# Reading an Interface Edit by Edit: A Small Binder on a Pentapeptide Repeat Protein

## The surface the binder covers

The target is a pentapeptide repeat-containing protein from the Sar group of eukaryotes, a type of protein whose repeats coil into a compact, four-sided helix of short strands. The binder covers a patch near the target's start, where loops and a strand edge come together. Exposed aromatic rings sit there among lysines, with an asparagine and a few small residues between them.

Target sequence: MAEGTFKKVNFKEAVLSKAYAKAADFEGADFSNAVVDRVSFDGSNLKGSIFSNAVLSGTSFVGADLTDSDFTDTYMGEFNLRELCKNPTLKGTNPVTQAPTKESAGCK

The binder is a minibinder of 87 residues, built from helices and a short strand.

Starting binder sequence: SLSLDEMAALARETLERIENENPEALATDPTVQKIAATLAAALIVYRSQKNGPIDATVTVKGITISGKNDKEKIIEAIKKAIEEYEQ

In the starting model, the binder's third helix does much of the work. Its Leu43, Ile44 and Ala40 lie over the target's Phe6, with Ile44 and Ala40 also reaching the target's Phe11. Gln33 hydrogen-bonds to the target's Asn10, as does Lys61 from a binder loop. At the other end of the helix, Arg47, Ser48 and Asn51 gather around the target's Tyr20. The binder's first strand runs beside the target's Val15 and Leu16, and its first helix touches the target's Thr5, Phe6 and Lys7.

Both the structures and the effects of the edits come from computation; no experiment has tested them. Each step below edits the template, meaning the best design so far, and an edit is kept only if the prediction improves.

## The third helix, from Asn10 to Tyr20

Is A37V/N51Y, two edits on the third helix, likely to be harmful to binding? Yes, the prediction is that the pair is harmful, and the template stays as it was. Ala37 only grazes the target's Val9 and Asn10, while Val37 settles against Val9 and Phe11. Asn51 rests on the target's Tyr20; Tyr51 keeps that contact and adds a hydrogen bond to the target's Glu3. Elsewhere, the binder's Ala56 and Val60 lose their contacts with the target's Ala19 and Ala14, and Lys61 loses its hydrogen bond to Asn10. Perhaps the bulkier side chains gain locally at the expense of those neighbors, but the step can't say which edit matters more.

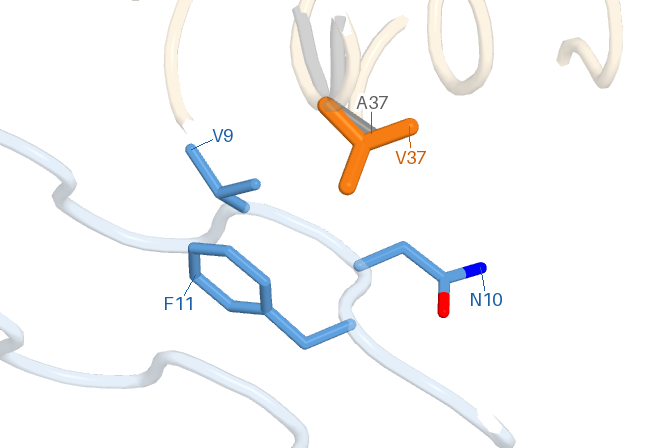
The A37V edit, with the old side chain in gray, the new one in orange and the target's Val9, Asn10 and Phe11 in blue. Each close-up shows one of several predicted models, with close polar atoms joined by dashes; the discussion ignores those that don't recur across predictions.

Classify Q33N/K80E, on the third and fourth helices, as affinity-enhancing, affinity-reducing or neutral. It is predicted to be strongly affinity-reducing, so the template is unchanged. Gln33 touches the target's Asn10 and hydrogen-bonds to it. Asparagine carries the same amide on a shorter side chain, and the model can't place it reliably. Lys80 has no lasting contact with the target, and its glutamate replacement isn't placed reliably either. The shorter reach at position 33 may be part of the problem, though the two edits can't be separated.

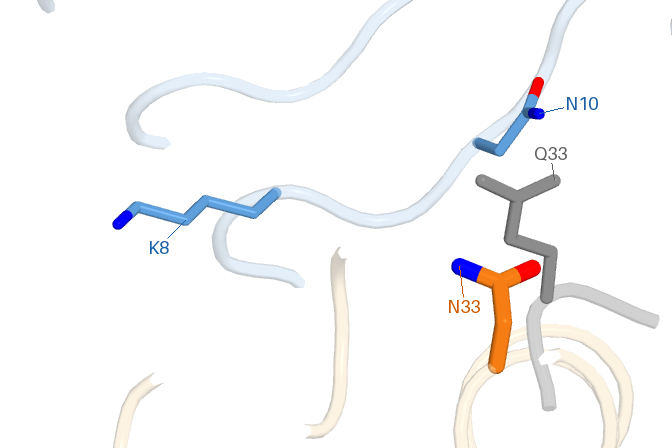
The Q33N edit near the target's Lys8 and Asn10.

Is the effect of V32K/K61A on affinity positive, negative or null? Negative, by a wide margin in the prediction, and the template holds. Val32, on the third helix, has no lasting contact with the target, and neither does the lysine that replaces it. Lys61, in the loop after the strand, touches the target's Asn10 and hydrogen-bonds to it; Ala61 does neither. Gln33 also loses its packing against Asn10. A likely reason is that alanine is too short, and has no polar group, to replace lysine here, but the new charge at position 32 could contribute too.

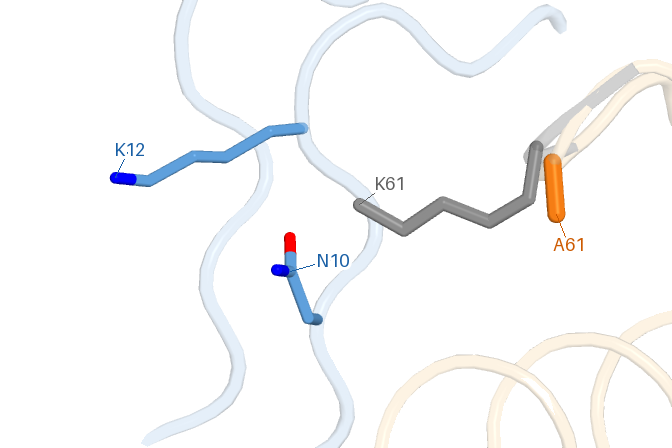
The K61A edit beside the target's Asn10 and Lys12.

Evaluate L43W, a single edit in the middle of the third helix: better binder, worse binder or equivalent? A much worse binder, according to the prediction, so Leu43 stays in the template. Leu43 rests on the target's Phe6. Trp43 keeps that contact, touches the target's Gly4 and hydrogen-bonds to the backbone of Glu3. The binder's Pro53 and Asp55 also pick up contacts with the target's Lys18. Against this, Gln33 loses all its contact with Asn10, and Ala40 loses Val9. Tryptophan's bulk may be forcing these neighbors out of place, which would explain why new contacts don't rescue the design.

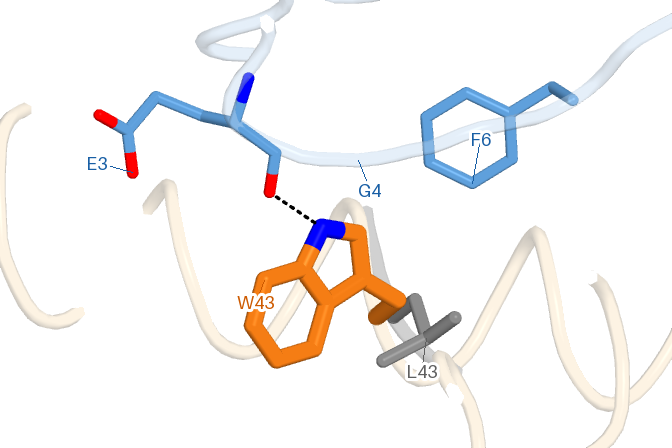
The L43W edit near the target's Glu3, Gly4 and Phe6.

Is Q33N/A36W, again on the third helix, likely to be harmful to binding? Yes, the pair is predicted to be very harmful, and the template doesn't change. Gln33 again gives up its partnership with the target's Asn10, while Ala36 only brushes the target's Val9 to begin with. The model can't settle either new side chain. Tryptophan is far larger than alanine and may not fit so close to the target, but Q33N arrives with it, so the blame can't be divided.

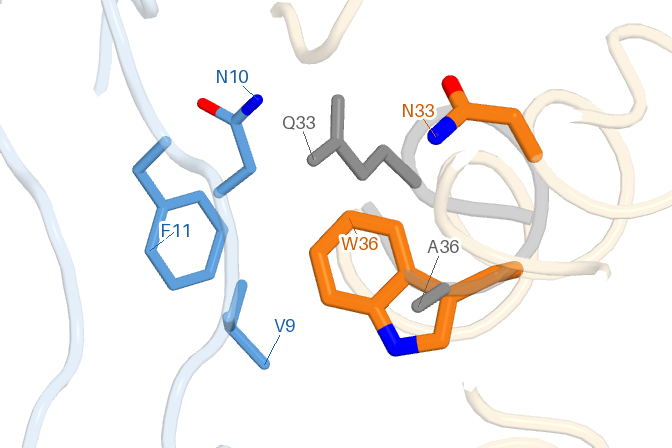
The Q33N and A36W edits near the target's Val9, Asn10 and Phe11.

## The helix end and loop beside Tyr20

Classify N51K/P53N, at the end of the third helix and in the loop that follows, as affinity-enhancing, affinity-reducing or neutral. Affinity-enhancing, in the prediction, and both edits are carried into the template. Lys51 still rests on the target's Tyr20, as Asn51 did. Pro53 has no lasting contact with the target, whereas Asn53 lightly touches Lys18, Ala19 and Tyr20. Nearby, the binder's Asp55 forms a salt bridge with the target's Lys18, and Ile44 reaches the target's Phe26. Thr59 and Val60 lose some packing on the strand side. The polar asparagine may suit this edge better than proline, but the two edits share the credit.

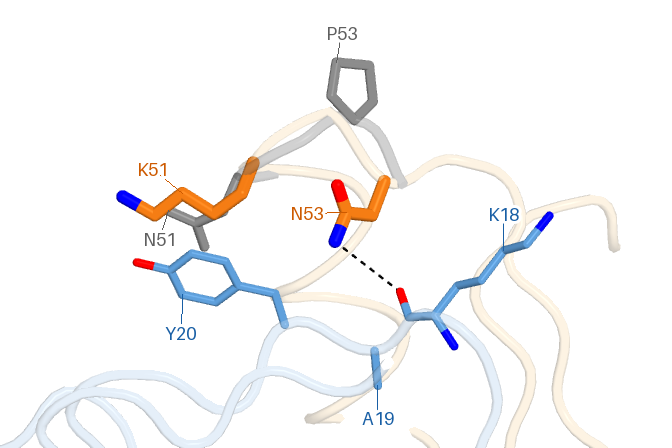
The N51K and P53N edits around the target's Lys18, Ala19 and Tyr20.

Is the effect of E16S/S48Y, on the first and third helices, positive, negative or null? Strongly negative, the prediction says, and the template remains. Glu16 rests on the target's Thr5, and Ser48 hydrogen-bonds to the backbone of the target's Tyr20. Neither replacement gets a dependable position in the model. Tyrosine is much larger than serine and may not fit where the small hydroxyl did, though the loss of Glu16 could matter as well.

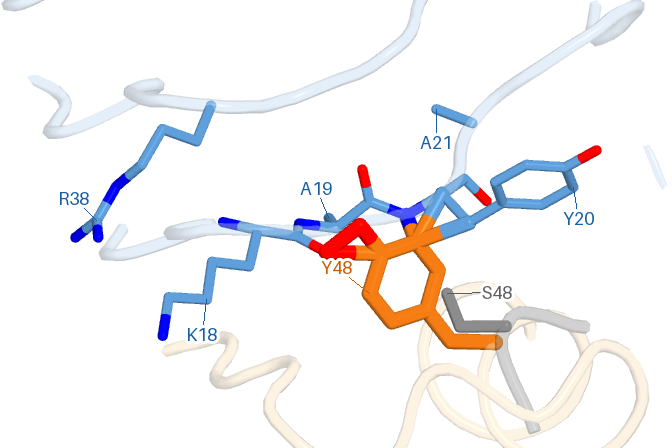
The S48Y edit near the target's Lys18, Ala19, Tyr20, Ala21 and Arg38.

## The phenylalanines and the strand edge

Evaluate I44V, on the third helix: better binder, worse binder or equivalent? A much worse binder, as predicted, so Ile44 stays. In the template, Ile44 touches three of the target's rings, Phe6, Phe11 and Phe26. Val44 keeps only Phe6, although the binder's Val60 regains contact with the target's Ala14. Valine is one carbon smaller, and the likely reason for the drop is that it covers less of this greasy surface.

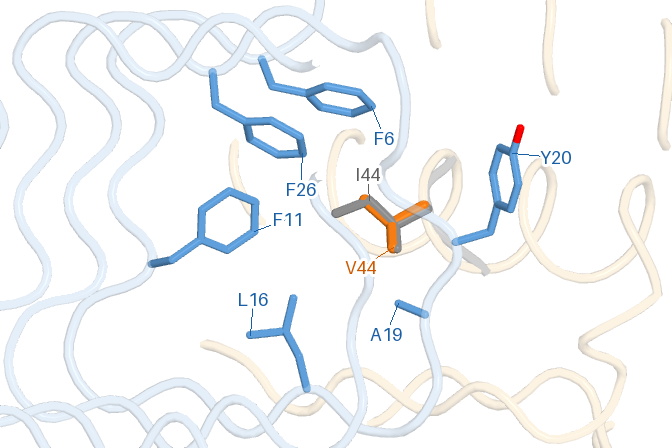
The I44V edit among the target's Phe6, Phe11, Leu16, Ala19, Tyr20 and Phe26.

Is L43M/T59V, on the third helix and the first strand, likely to be harmful to binding? Yes, very harmful in the prediction, and the template is kept. Yet the contacts look largely intact. Met43 still rests on the target's Phe6, as Leu43 did. Val59 keeps the backbone-to-backbone hydrogen bond with the target's Val15 and adds side-chain contact with it. The one listed loss is Val60's contact with the target's Phe11. That hardly accounts for so large a drop, and the step doesn't show which edit causes it.

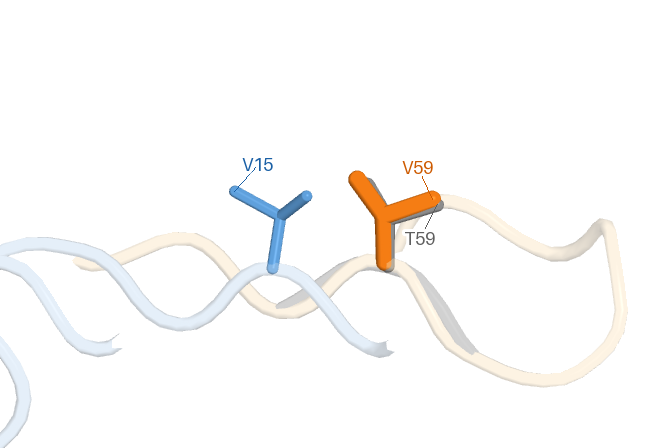
The T59V edit beside the target's Val15.

Classify R12Q/V58T, on the first helix and the first strand, as affinity-enhancing, affinity-reducing or neutral. Strongly affinity-reducing is the prediction, and the template stands. Arg12 only skims the target's Glu3, while Gln12 touches Gly4 and hydrogen-bonds to the backbone of Thr5. Thr58 still lies against the target's Leu16, as Val58 did. Elsewhere, Arg47 loses its hydrogen bond to the backbone of Lys22, Val60 loses Phe11 and Lys61 loses its hydrogen bond to Asn10. Threonine is more polar than valine and may suit greasy Leu16 less well, but R12Q can't be ruled out as the cause.

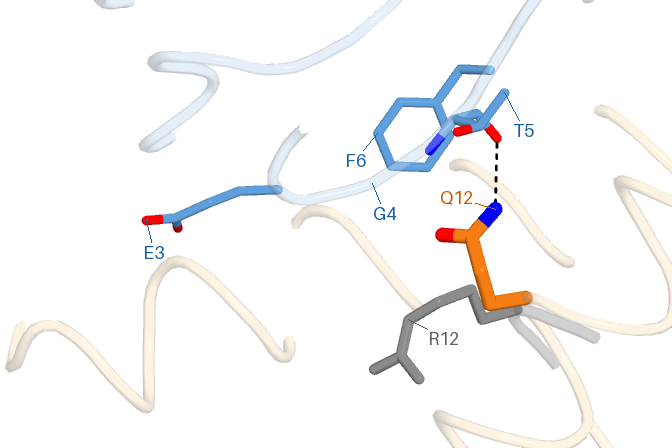
The R12Q edit near the target's Glu3, Gly4, Thr5 and Phe6.

## From Glu3 across to Asn10

Is the effect of R47M, on the third helix, positive, negative or null? Null, or close to it, in the prediction, so the template keeps its arginine. Arg47 has a salt bridge with the target's Glu3, contact with Tyr20 and a hydrogen bond to the backbone of Lys22. Met47 gives these up, but rests on Glu3 and Phe6 instead. Perhaps methionine's greasy contact with the phenylalanine makes up for the lost polar ones.

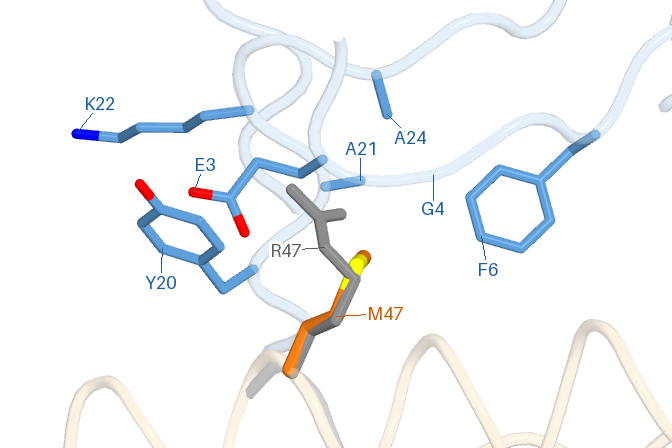
The R47M edit near the target's Glu3, Gly4, Phe6, Tyr20, Ala21, Lys22 and Ala24.

Evaluate V60I, on the first strand: better binder, worse binder or equivalent? A worse binder, by prediction, and Val60 stays. Ile60 keeps Val60's contact with the target's Phe11 and adds one with Ala14. Next door, however, Lys61 loses its hydrogen bond to the target's Asn10. The extra carbon may disturb that neighbor, costing more than the added contact brings.

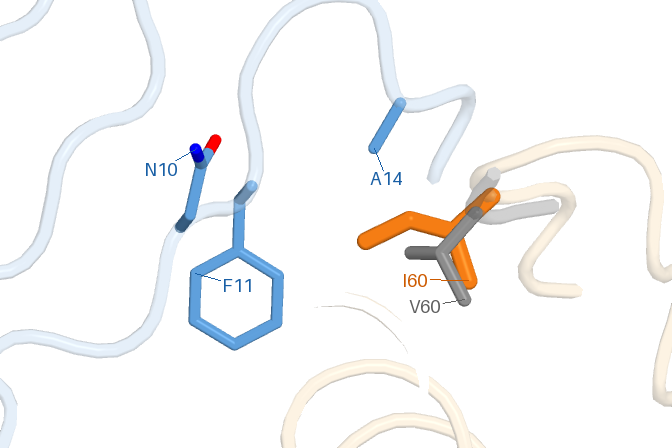
The V60I edit near the target's Asn10, Phe11 and Ala14.

Is A40V, in the middle of the third helix, likely to be harmful to binding? Yes, the prediction is strongly harmful, and the template keeps Ala40. This alanine sits against the target's Phe6, Val9 and Phe11. The model offers no reliable position for the valine. Valine is just as greasy as the site would seem to want, so its added bulk in a close-fitting spot is the likelier trouble.

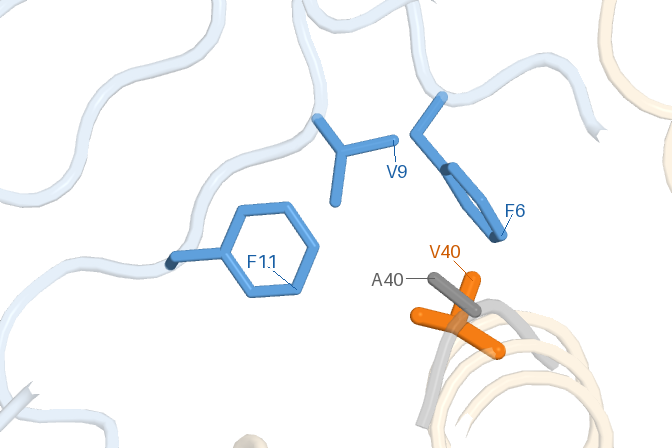
The A40V edit against the target's Phe6, Val9 and Phe11.

Classify Q33Y, on the third helix, as affinity-enhancing, affinity-reducing or neutral. Strongly affinity-reducing, according to the prediction, and Gln33 is retained. This time position 33 changes alone, so the drop belongs to it. Glutamine touches and hydrogen-bonds to the target's Asn10, whereas the tyrosine can't be placed with confidence. Its large ring is probably a poor substitute for glutamine's slim, polar amide.

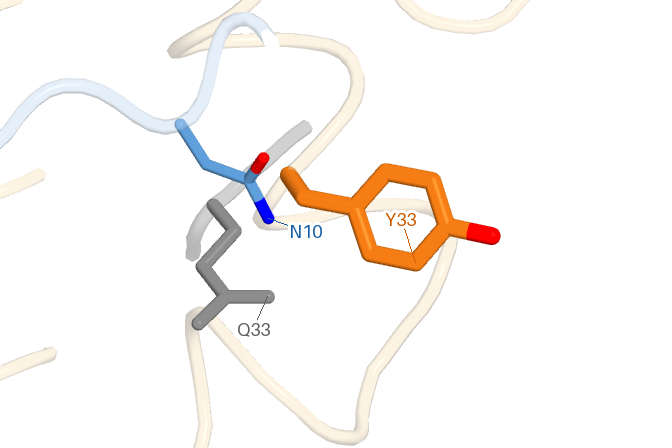
The Q33Y edit beside the target's Asn10.

Is the effect of R47G/Q49R, both on the third helix, positive, negative or null? Null, or nearly so, as the model sees it, and the template is unchanged. Gly47 has no side chain and keeps none of Arg47's contacts with the target's Glu3, Tyr20 and Lys22. Position 49 has no lasting contact with the target before or after. Asp55 also loses its salt bridge with the target's Lys18. The charged and polar contacts here may bring little net gain, although Arg49 could be hiding a small cost.

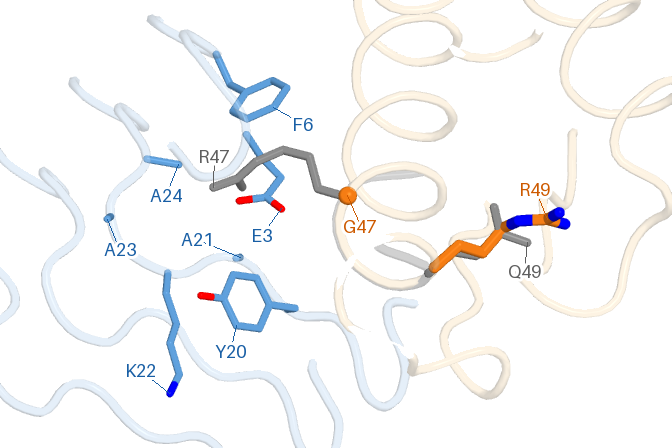
The R47G and Q49R edits near the target's Glu3, Phe6, Tyr20, Ala21, Lys22, Ala23 and Ala24.

Evaluate K61L, in the loop after the first strand: better binder, worse binder or equivalent? A much worse binder is the prediction, and Lys61 stays. Leu61 loses both the hydrogen bond and the packing with the target's Asn10, while Val60 gains contact with Ala14. Leucine has no polar group to offer the asparagine, which is probably why it can't stand in for lysine.

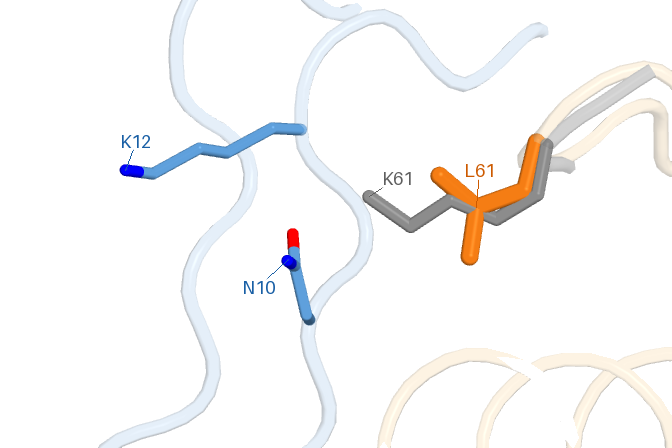
The K61L edit near the target's Asn10 and Lys12.

## The first helix, the outer face and the center

Is E19Q, on the first helix, likely to be harmful to binding? No, it is predicted to be beneficial, and Gln19 joins the template. Glu19 only lightly touches the target's Lys7 and Lys8. Gln19 hydrogen-bonds to the backbone of Thr5 and Lys7. Opposite charges might seem the better match beside two lysines, but those definite hydrogen bonds from a neutral amide plausibly count for more.

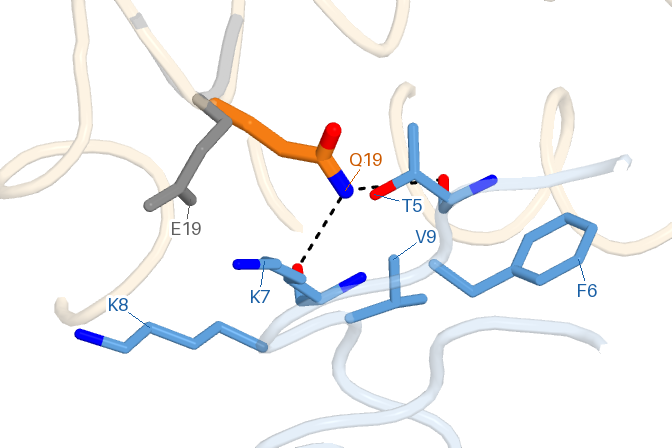
The E19Q edit near the target's Thr5, Phe6, Lys7, Lys8 and Val9.

Classify V32I/E86L, on the third and fourth helices, as affinity-enhancing, affinity-reducing or neutral. Neutral, in the prediction, so the template stays as it is. Neither position has a lasting contact with the target, before or after the edits. With nothing changing at the interface, a flat result is unsurprising.

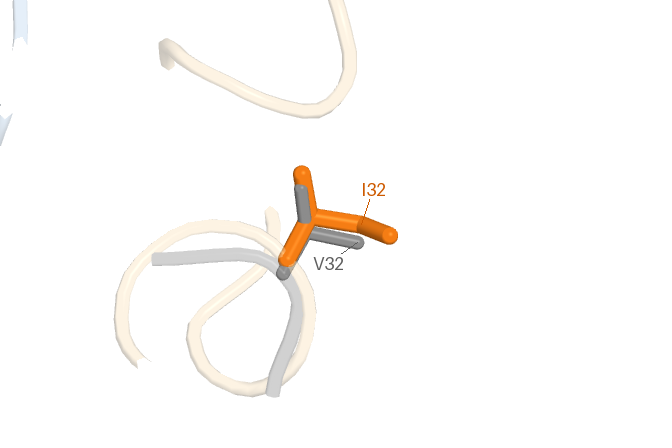
The V32I edit, with no target residue close enough to be drawn.

Is the effect of A40M/T57Y, on the third helix and the first strand, positive, negative or null? Strongly negative, the prediction says, and the template stands. Met40 keeps the target's Phe6, Val9 and Phe11 and adds Phe26 and Phe31. Tyr57 keeps the backbone-to-backbone hydrogen bond with the target's Ser17 and adds contact with Val15 and Ser17. However, Gln33 loses its hydrogen bond to Asn10, and Ile44 loses Phe26. The larger side chains may be crowding out better-placed neighbors, but which of the two does so remains open.

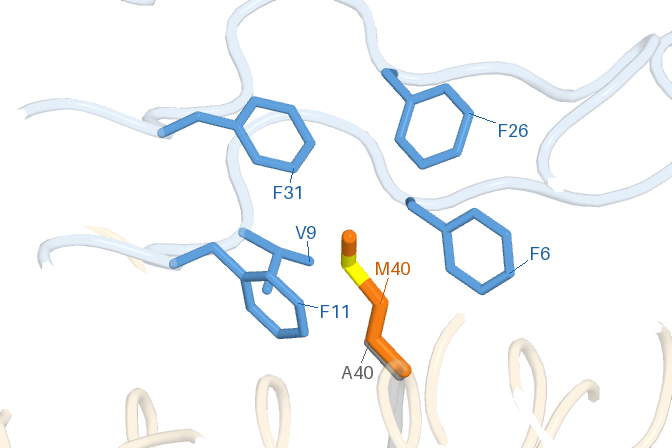
The A40M edit near the target's Phe6, Val9, Phe11, Phe26 and Phe31.

The best design overall is therefore the starting binder with E19Q/N51K/P53N. It is predicted to be far better than the start, with a confident model of the interface, in which Asn53 now hydrogen-bonds to the backbone of the target's Lys18.

Final binder sequence: SLSLDEMAALARETLERIQNENPEALATDPTVQKIAATLAAALIVYRSQKKGNIDATVTVKGITISGKNDKEKIIEAIKKAIEEYEQ

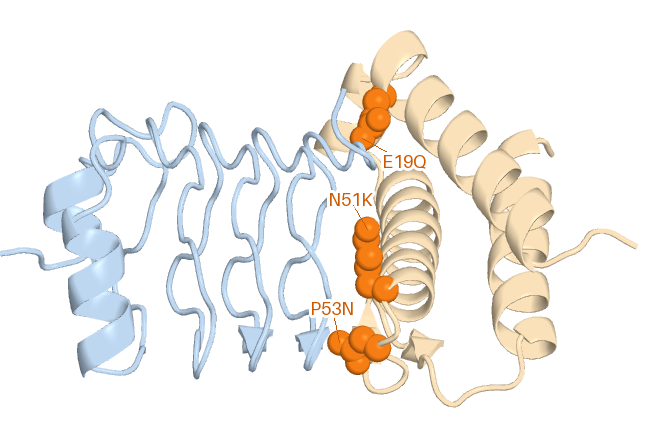
The whole final complex, with the target in pale blue, the binder in pale orange and the side chains that differ from the start as orange spheres.

## What this target wants from a binder

The predictions favor a greasy, closely fitted center on the third helix. Position 44 wants isoleucine, whose side chain reaches three of the target's phenylalanines; valine falls well short. Position 43 favors leucine over tryptophan, and methionine did badly in a pair. Position 40 wants something as small as alanine: valine alone is much worse, and methionine fails in a pair despite touching more of the target.

Around the target's Asn10, the predictions favor side chains that can hydrogen-bond. Gln33 and Lys61 fill this role, and replacing either one alone, with tyrosine or leucine respectively, is costly. On the neighboring strand, Val60 is preferred to isoleucine. Changes at positions 57, 58 and 59 came only in pairs that did badly, so caution there is sensible but unproven.

At the edges, polar side chains that reach the target's backbone look useful. Glutamine at position 19 is the clearest case, and lysine at 51 with asparagine at 53 helps as a pair. Ser48 makes a similar backbone contact, though its only test was shared with another edit. Arg47 appears replaceable, despite its many contacts.

What to avoid, on these predictions, is bulk added to the tight center and the loss of polar partners for Asn10. Counting contacts is not enough: several edits gained some and were still predicted to bind worse.